# Minibinder design against a Cystobacterineae serine/threonine protein kinase

The target is a serine/threonine protein kinase from Cystobacterineae, possibly just one domain of it.

Target sequence: MRIIKRSLLCLCGALLLTTSFGCPATGAGRVALRPDGTPGPEECPEEALKAMRYLRLSVGDSALATLDVNQTDTSPITLYDGPVESMLDEDLGPLESPTRLYGRVWTGGSQVVIRYYAAHPPGGDKVPICAVARLAKGQLKKLPGSKPGMAILEFSVAGVYTVNEFR

The starting design is an 82-residue helical minibinder: QNNDDSDDFLEFVIKRLMKQARYLRKNAKNSPEAQEALREIIKLLMMLMFRDLSHSEIFRIIKEILRLIKFVKKMIKDSNHQ

The site spans target strands around L64, L135 and V157 and loops that include D89 to D91 and E154 to S156. Nothing here has been made or tested, so all structures and binding effects are predictions.

Each candidate is compared with the parent, the best design so far. The first parent is the starting design, which has no reliably modelled position on the target.

## 1. R16Q+H55F

Introduced into the parent, R16Q+H55F produces a predicted loss in binding. Helix 1 gives up a positive charge and helix 3 gains a hydrophobic ring. Neither design docks convincingly, so contacts cannot explain the loss.

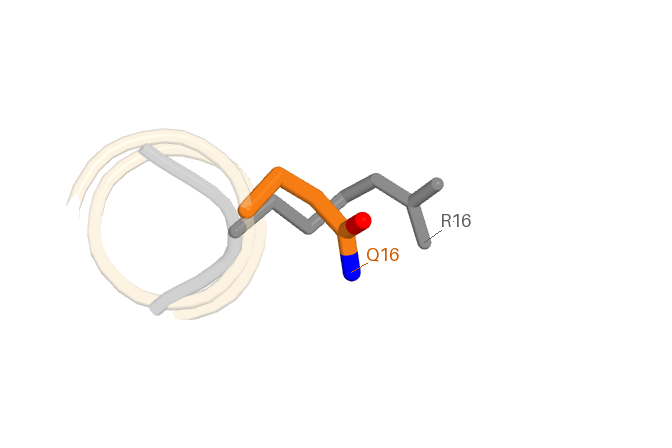
R16Q, with the old binder overlaid on the new pose and no target residue close enough to draw; close-ups show old side chains in gray, new ones in orange and target residues in blue. Only one of the repeated predictions is pictured each time, with dashes for its possible hydrogen bonds; the description keeps to bonds found in a majority of the models.

## 2. F9V+R16K+Q20F

In a word, the prediction for F9V+R16K+Q20F is worse. Along helix 1, a ring gives way to a small branched group, arginine to lysine and an amide to a ring. Placement remains uncertain, leaving the cause open.

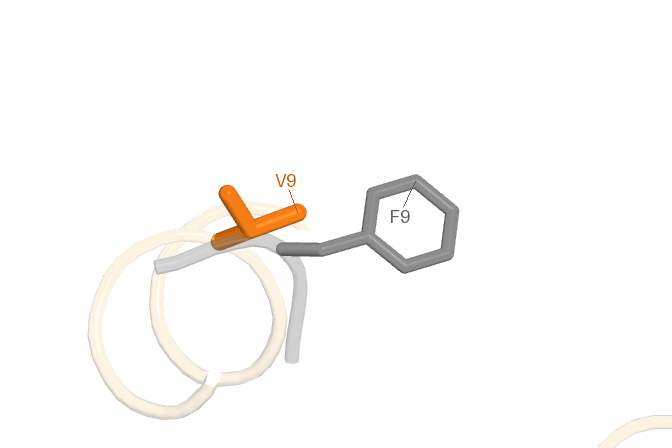
F9V, with the old binder overlaid on the new pose and no target residue near enough to show.

## 3. Q20K+K73N

In this binder, Q20K+K73N reduces modelled binding. It adds a positive charge to helix 1 and removes one from helix 3, again with no trustworthy interface to interpret.

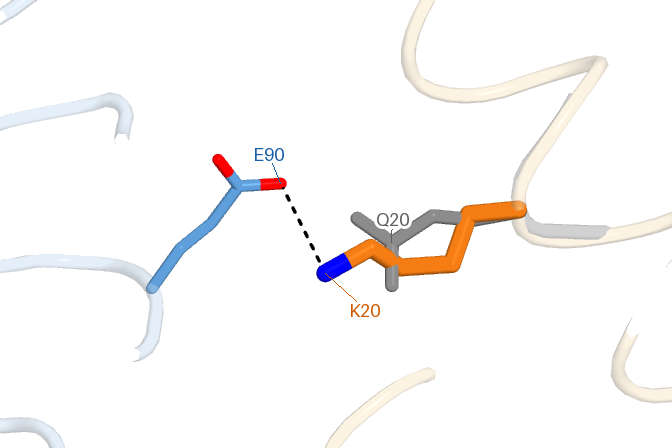
Q20K and target E90, with the old binder overlaid on the new pose.

## 4. F12M+V13I+F59Y

The F12M+V13I+F59Y candidate's computed affinity is lower than the parent's. Two hydrophobic side chains on helix 1 change shape, and a ring on helix 3 gains a hydroxyl. No clear binding mode emerges to explain the result.

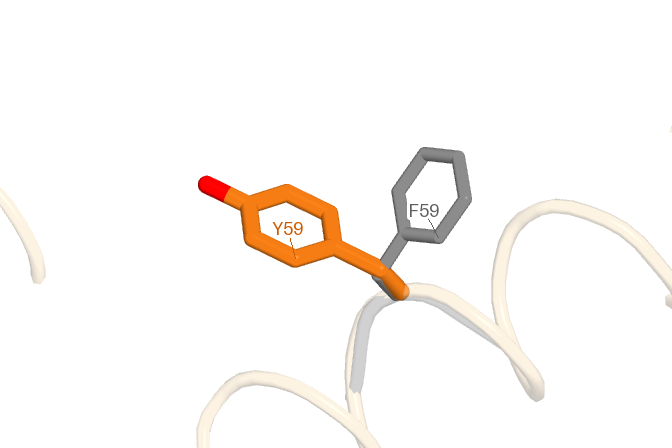
F59Y, with the old binder overlaid on the new pose and no target residue in drawing range.

## 5. D8E+K70R

With D8E+K70R present, the binder's hold is expected to tighten. A credible pose appears, in which R70 on helix 3 forms a salt bridge with target D89, while E8 on helix 1 makes no persistent contact. Arginine's broad guanidinium group suits a carboxylate and may help anchor the binder, though neither change is tried alone. This candidate becomes the parent.

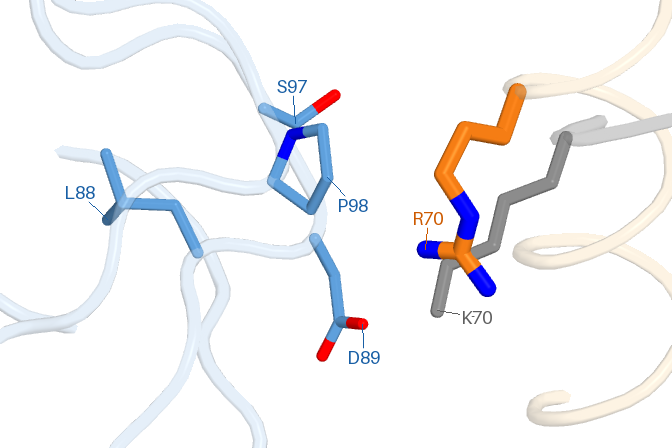
K70R beside target L88, D89, S97 and P98.

## 6. S6N+L10Y

Adding S6N+L10Y produces essentially no net change in predicted binding. On helix 1, N6 hydrogen bonds to target E154 and rests against target F155, as serine does. Y10 takes over leucine's contact with F155. Elsewhere, binder K63 gains a hydrogen bond to the target's T72 backbone. The new side chains seem to do the same jobs as the old, and the parent stays.

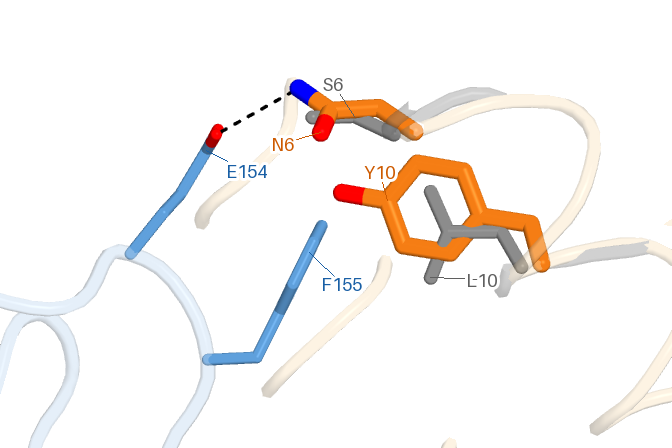
S6N+L10Y with target E154 and F155.

## 7. F9N+F59Y

Summed up briefly, F9N+F59Y is predicted to be much worse. In the parent, F9 on helix 1 nestles among target L135, F155, V157 and A158, and F59 on helix 3 lies against target S75 and F155. The candidate has no reliable pose. A small polar asparagine is probably a poor substitute in that hydrophobic patch, although the tyrosine hydroxyl may also cost something.

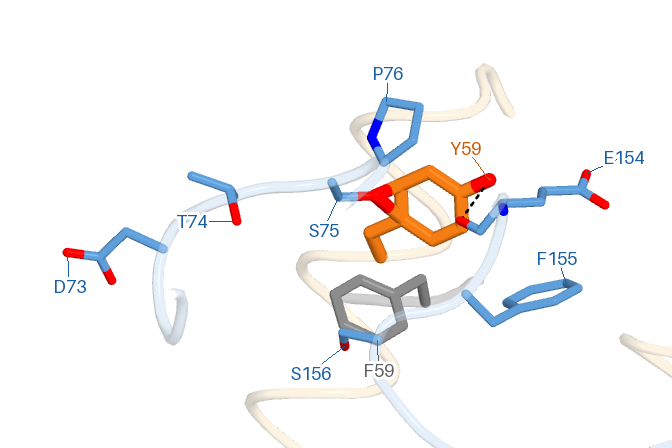
F59Y near target T74, S75, E154, F155 and S156.

## 8. F12M+V13A

F12M+V13A greatly boosts modelled binding. On helix 1, F12 touches target A136, whereas M12 turns to target L64, which residue 13 still contacts as alanine. The binder's S6 gains a hydrogen bond to target K141, its E8 meets A136 and its F59 reaches V157. Binder D5 loses its salt bridge and packing with target K141, and binder K63 its hydrogen bond to target T66.

A flexible methionine beside a small alanine may let the helix seat better around L64. F12M also appears in candidate 4, so its value may depend on the accompanying changes. Both changes carry forward into the new parent.

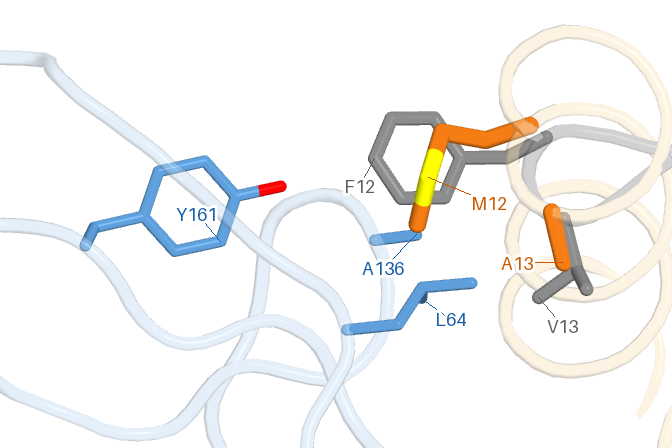
F12M+V13A with target L64, A136 and Y161.

## 9. Q1N+Q20L+L48I

The Q1N+Q20L+L48I candidate's predicted affinity is far lower than the parent's. Binder positions 1, at the terminus, and 48, on helix 2, make no lasting contact before or after. Q20 on helix 1 touches and hydrogen bonds to target E90, but L20 does neither.

The binder shifts: its S6 loses target K141 and F155, and its F9 loses L64, despite new contacts from its D5, E8 and E11. Leucine's inability to donate a hydrogen bond is the likeliest cause.

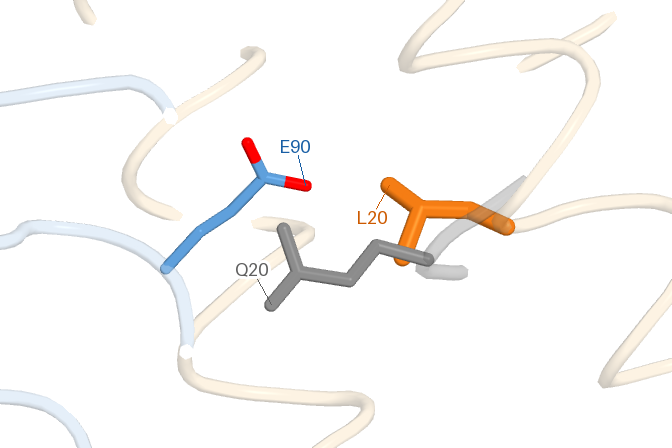
Q20L beside target E90.

## 10. S6F+R16Y+R70H

With S6F+R16Y+R70H in place, the hold is expected to loosen sharply. In the parent, S6 hydrogen bonds to target K141 and E154. R16 hydrogen bonds to target S62, lies against L64 and forms a salt bridge with E90, while R70 pairs with D89. With rings replacing all three, the binder no longer docks reliably, plausibly because so much polar anchoring goes at once.

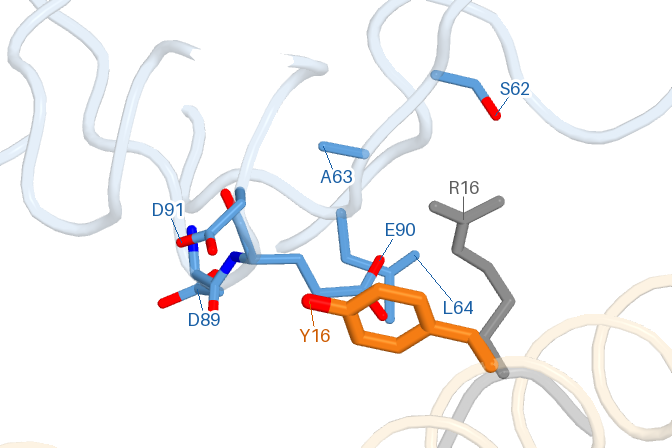
R16Y among target S62, L64, D89, E90 and D91, with the candidate overlaid on the parent's pose.

## 11. F9M+L10E

Introducing F9M+L10E produces a large predicted loss in binding. The parent's F9 contacts target L64, L135, F155, V157 and A158, and its L10 leans on F155. The candidate's position is uncertain. Methionine may not fill the patch as a flat ring does, and glutamate brings charge to a hydrophobic contact; either could be responsible.

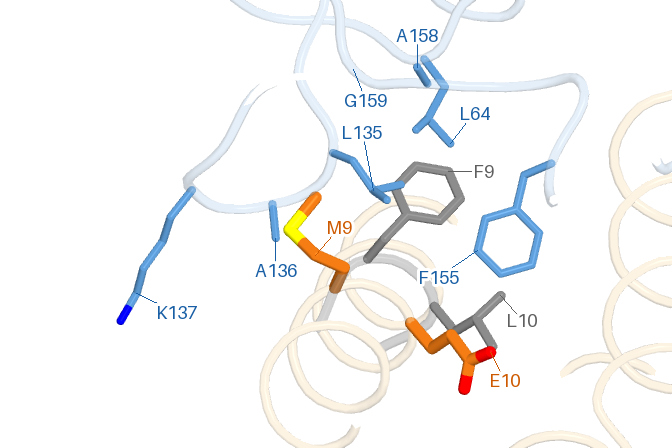
F9M+L10E near target L64, L135, F155 and A158, with the candidate overlaid on the parent's pose.

## 12. N2H+L66K

The computed verdict on N2H+L66K is much worse. N2, at the start of helix 1, touches target K141 and hydrogen bonds to it through the binder backbone. L66 on helix 3 rests against target D89. Lysine might seem a natural partner for that aspartate, yet no dependable pose remains. Position 66 may need nonpolar packing more than charge, though N2H confounds this reading.

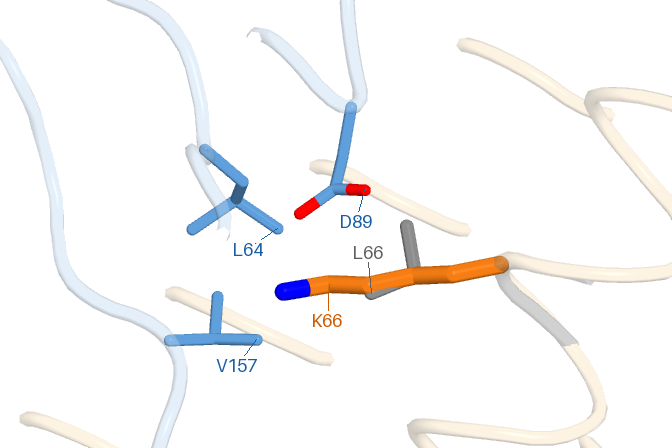
L66K near target L64, D89 and V157, with the candidate overlaid on the parent's pose.

## 13. D5W+L66R+K73N

In this binder, D5W+L66R+K73N strongly reduces predicted binding. The parent's D5 only grazes target Q111, L135 and A136, its L66 meets D89, and its K73 forms a salt bridge with D91. The candidate cannot be placed with confidence. Positive charge at 66 again accompanies a loss, but the bulky tryptophan or the removal of K73's charge could also explain it.

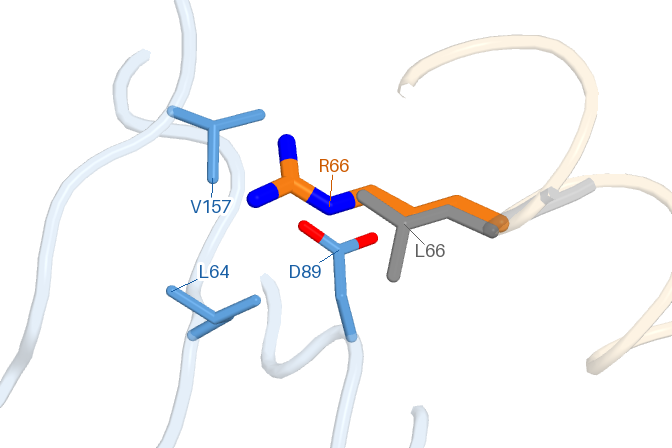
L66R near target L64, D89 and V157, with the candidate overlaid on the parent's pose.

## 14. Q20L+H55R+F59H

Modelled affinity for Q20L+H55R+F59H is far below the parent's. L20 again gives up target E90. On helix 3, R55 turns histidine's hydrogen bond with target E154 into a salt bridge. H59 also hydrogen bonds to E154 and keeps S75 and F155, but loses phenylalanine's contacts with S156 and V157.

The binder moves, and its S6 loses target K141, E154 and F155, while its D5 and E8 pick up contacts. The new polar bonds apparently cannot make up for what is displaced.

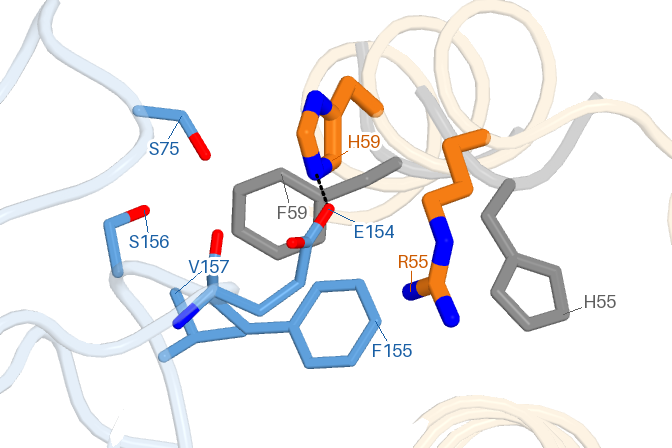
F59H+H55R with target S75, E154, F155, S156 and V157.

## 15. Q20L+R22A

Given Q20L+R22A, the hold is expected to loosen greatly, and the pose becomes unreliable. R22 on helix 1 has no persistent target contact in the parent, so suspicion falls again on losing Q20's hydrogen bond to target E90. An effect of R22A on the binder's own fold remains possible.

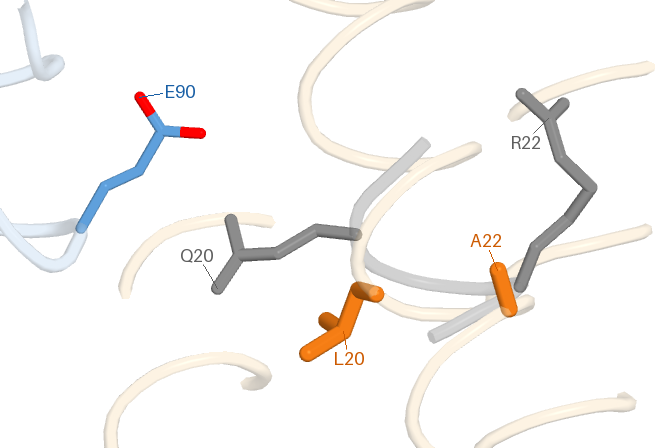
Q20L+R22A and target E90, with the candidate overlaid on the parent's pose.

## 16. D7E+E57Q+K63V

Introduced into the parent, D7E+E57Q+K63V produces a predicted gain in binding. Positions 7 on helix 1 and 57 on helix 3 have no regular target contact in either design. K63 hydrogen bonds to target S156 and the T72 backbone, whereas V63 merely brushes T74. Binder H55 also loses its hydrogen bond to target E154. These contacts do not explain the gain, but they suggest that those bonds are dispensable. All three changes pass into the new parent.

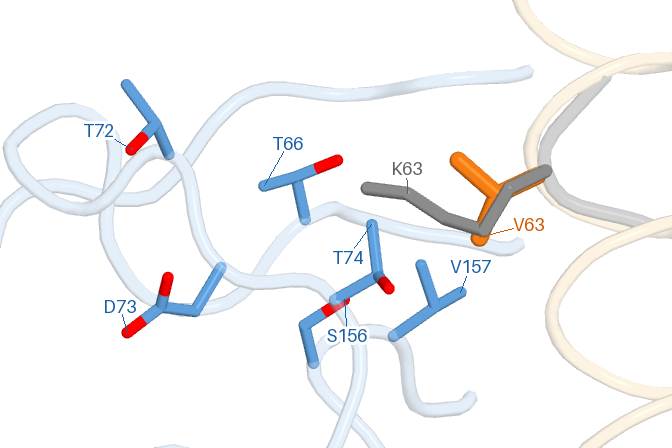
K63V near target T66, T72, T74 and S156.

## 17. A13M+R60T

For A13M+R60T, the prediction is much worse. A13 only skims target L64, while M13 presses against it, and binder M12 gains contact with target A136. Position 60 on helix 3 has no stable contact either way. More contact is not necessarily better: extra bulk at 13 may disturb how helix 1 sits, consistent with candidates 4 and 8, though R60T could contribute.

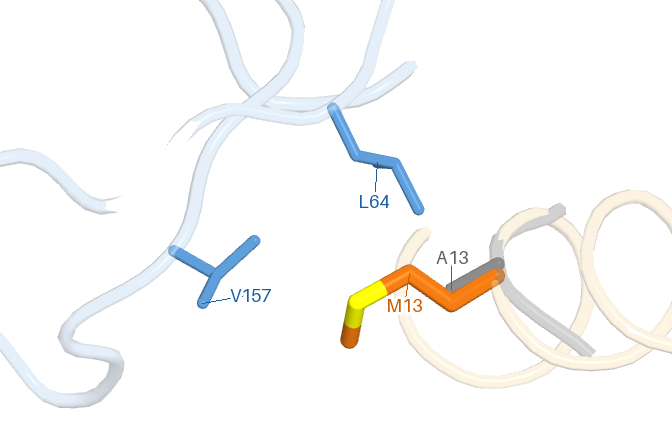
A13M with target L64 and V157.

## 18. F9H+M12N

F9H+M12N sharply reduces computed binding. The parent's F9 fills the target's hydrophobic patch and its M12 covers target L64. With both made polar, no convincing pose survives. Histidine keeps a ring at 9, but probably not enough hydrophobic character, and asparagine is likely too short and polar to cover L64.

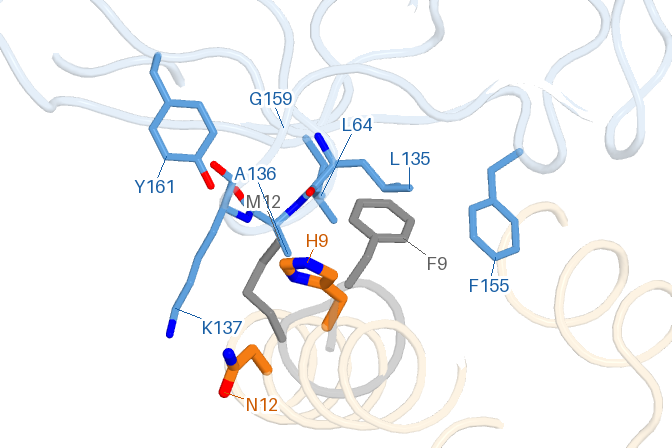
F9H+M12N near target L64, L135, A136 and F155, with the candidate overlaid on the parent's pose.

## What the target wants

The best design is candidate 16, which carries D7E+D8E+F12M+V13A+E57Q+K63V+K70R. It has a confidently modelled interface and is predicted to bind far better than the start.

Final sequence: QNNDDSEEFLEMAIKRLMKQARYLRKNAKNSPEAQEALREIIKLLMMLMFRDLSHSQIFRIIVEILRLIRFVKKMIKDSNHQ

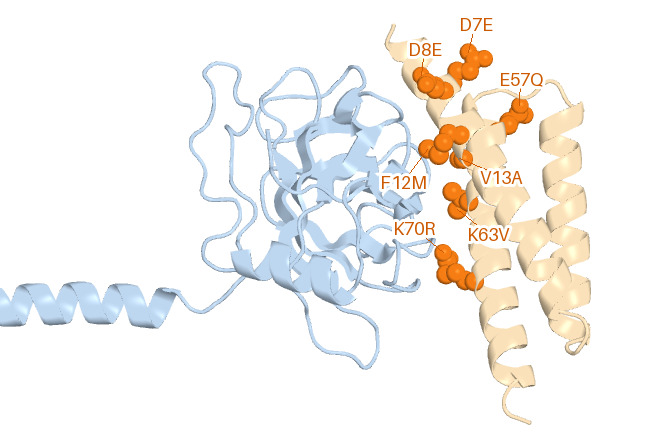
The final complex, with the target pale blue, the binder pale orange and side chains that differ from the start as orange spheres.

The predictions favor a hydrophobic centre built from helices 1 and 3. Binder F9 sits among target L64, L135, F155, V157 and A158, and binder L10 and F59 share target F155. Position 12 suits a flexible methionine against target L64, with a small alanine beside it at 13. Binder L66 lies against target L64, D89 and V157.

Around this centre, they favor polar partners for the target's charges. Binder R70, R16 and K73 form salt bridges with target D89, E90 and D91, respectively. Binder Q20 hydrogen bonds to target E90, and binder S6 to target K141 and E154.

Most changes come in groups, so individual roles are inferred. With that caveat, the predictions argue against replacing F9, making 12, 59 or 66 polar, enlarging 13, putting leucine at 20, or removing the charges that face the target's acidic loop.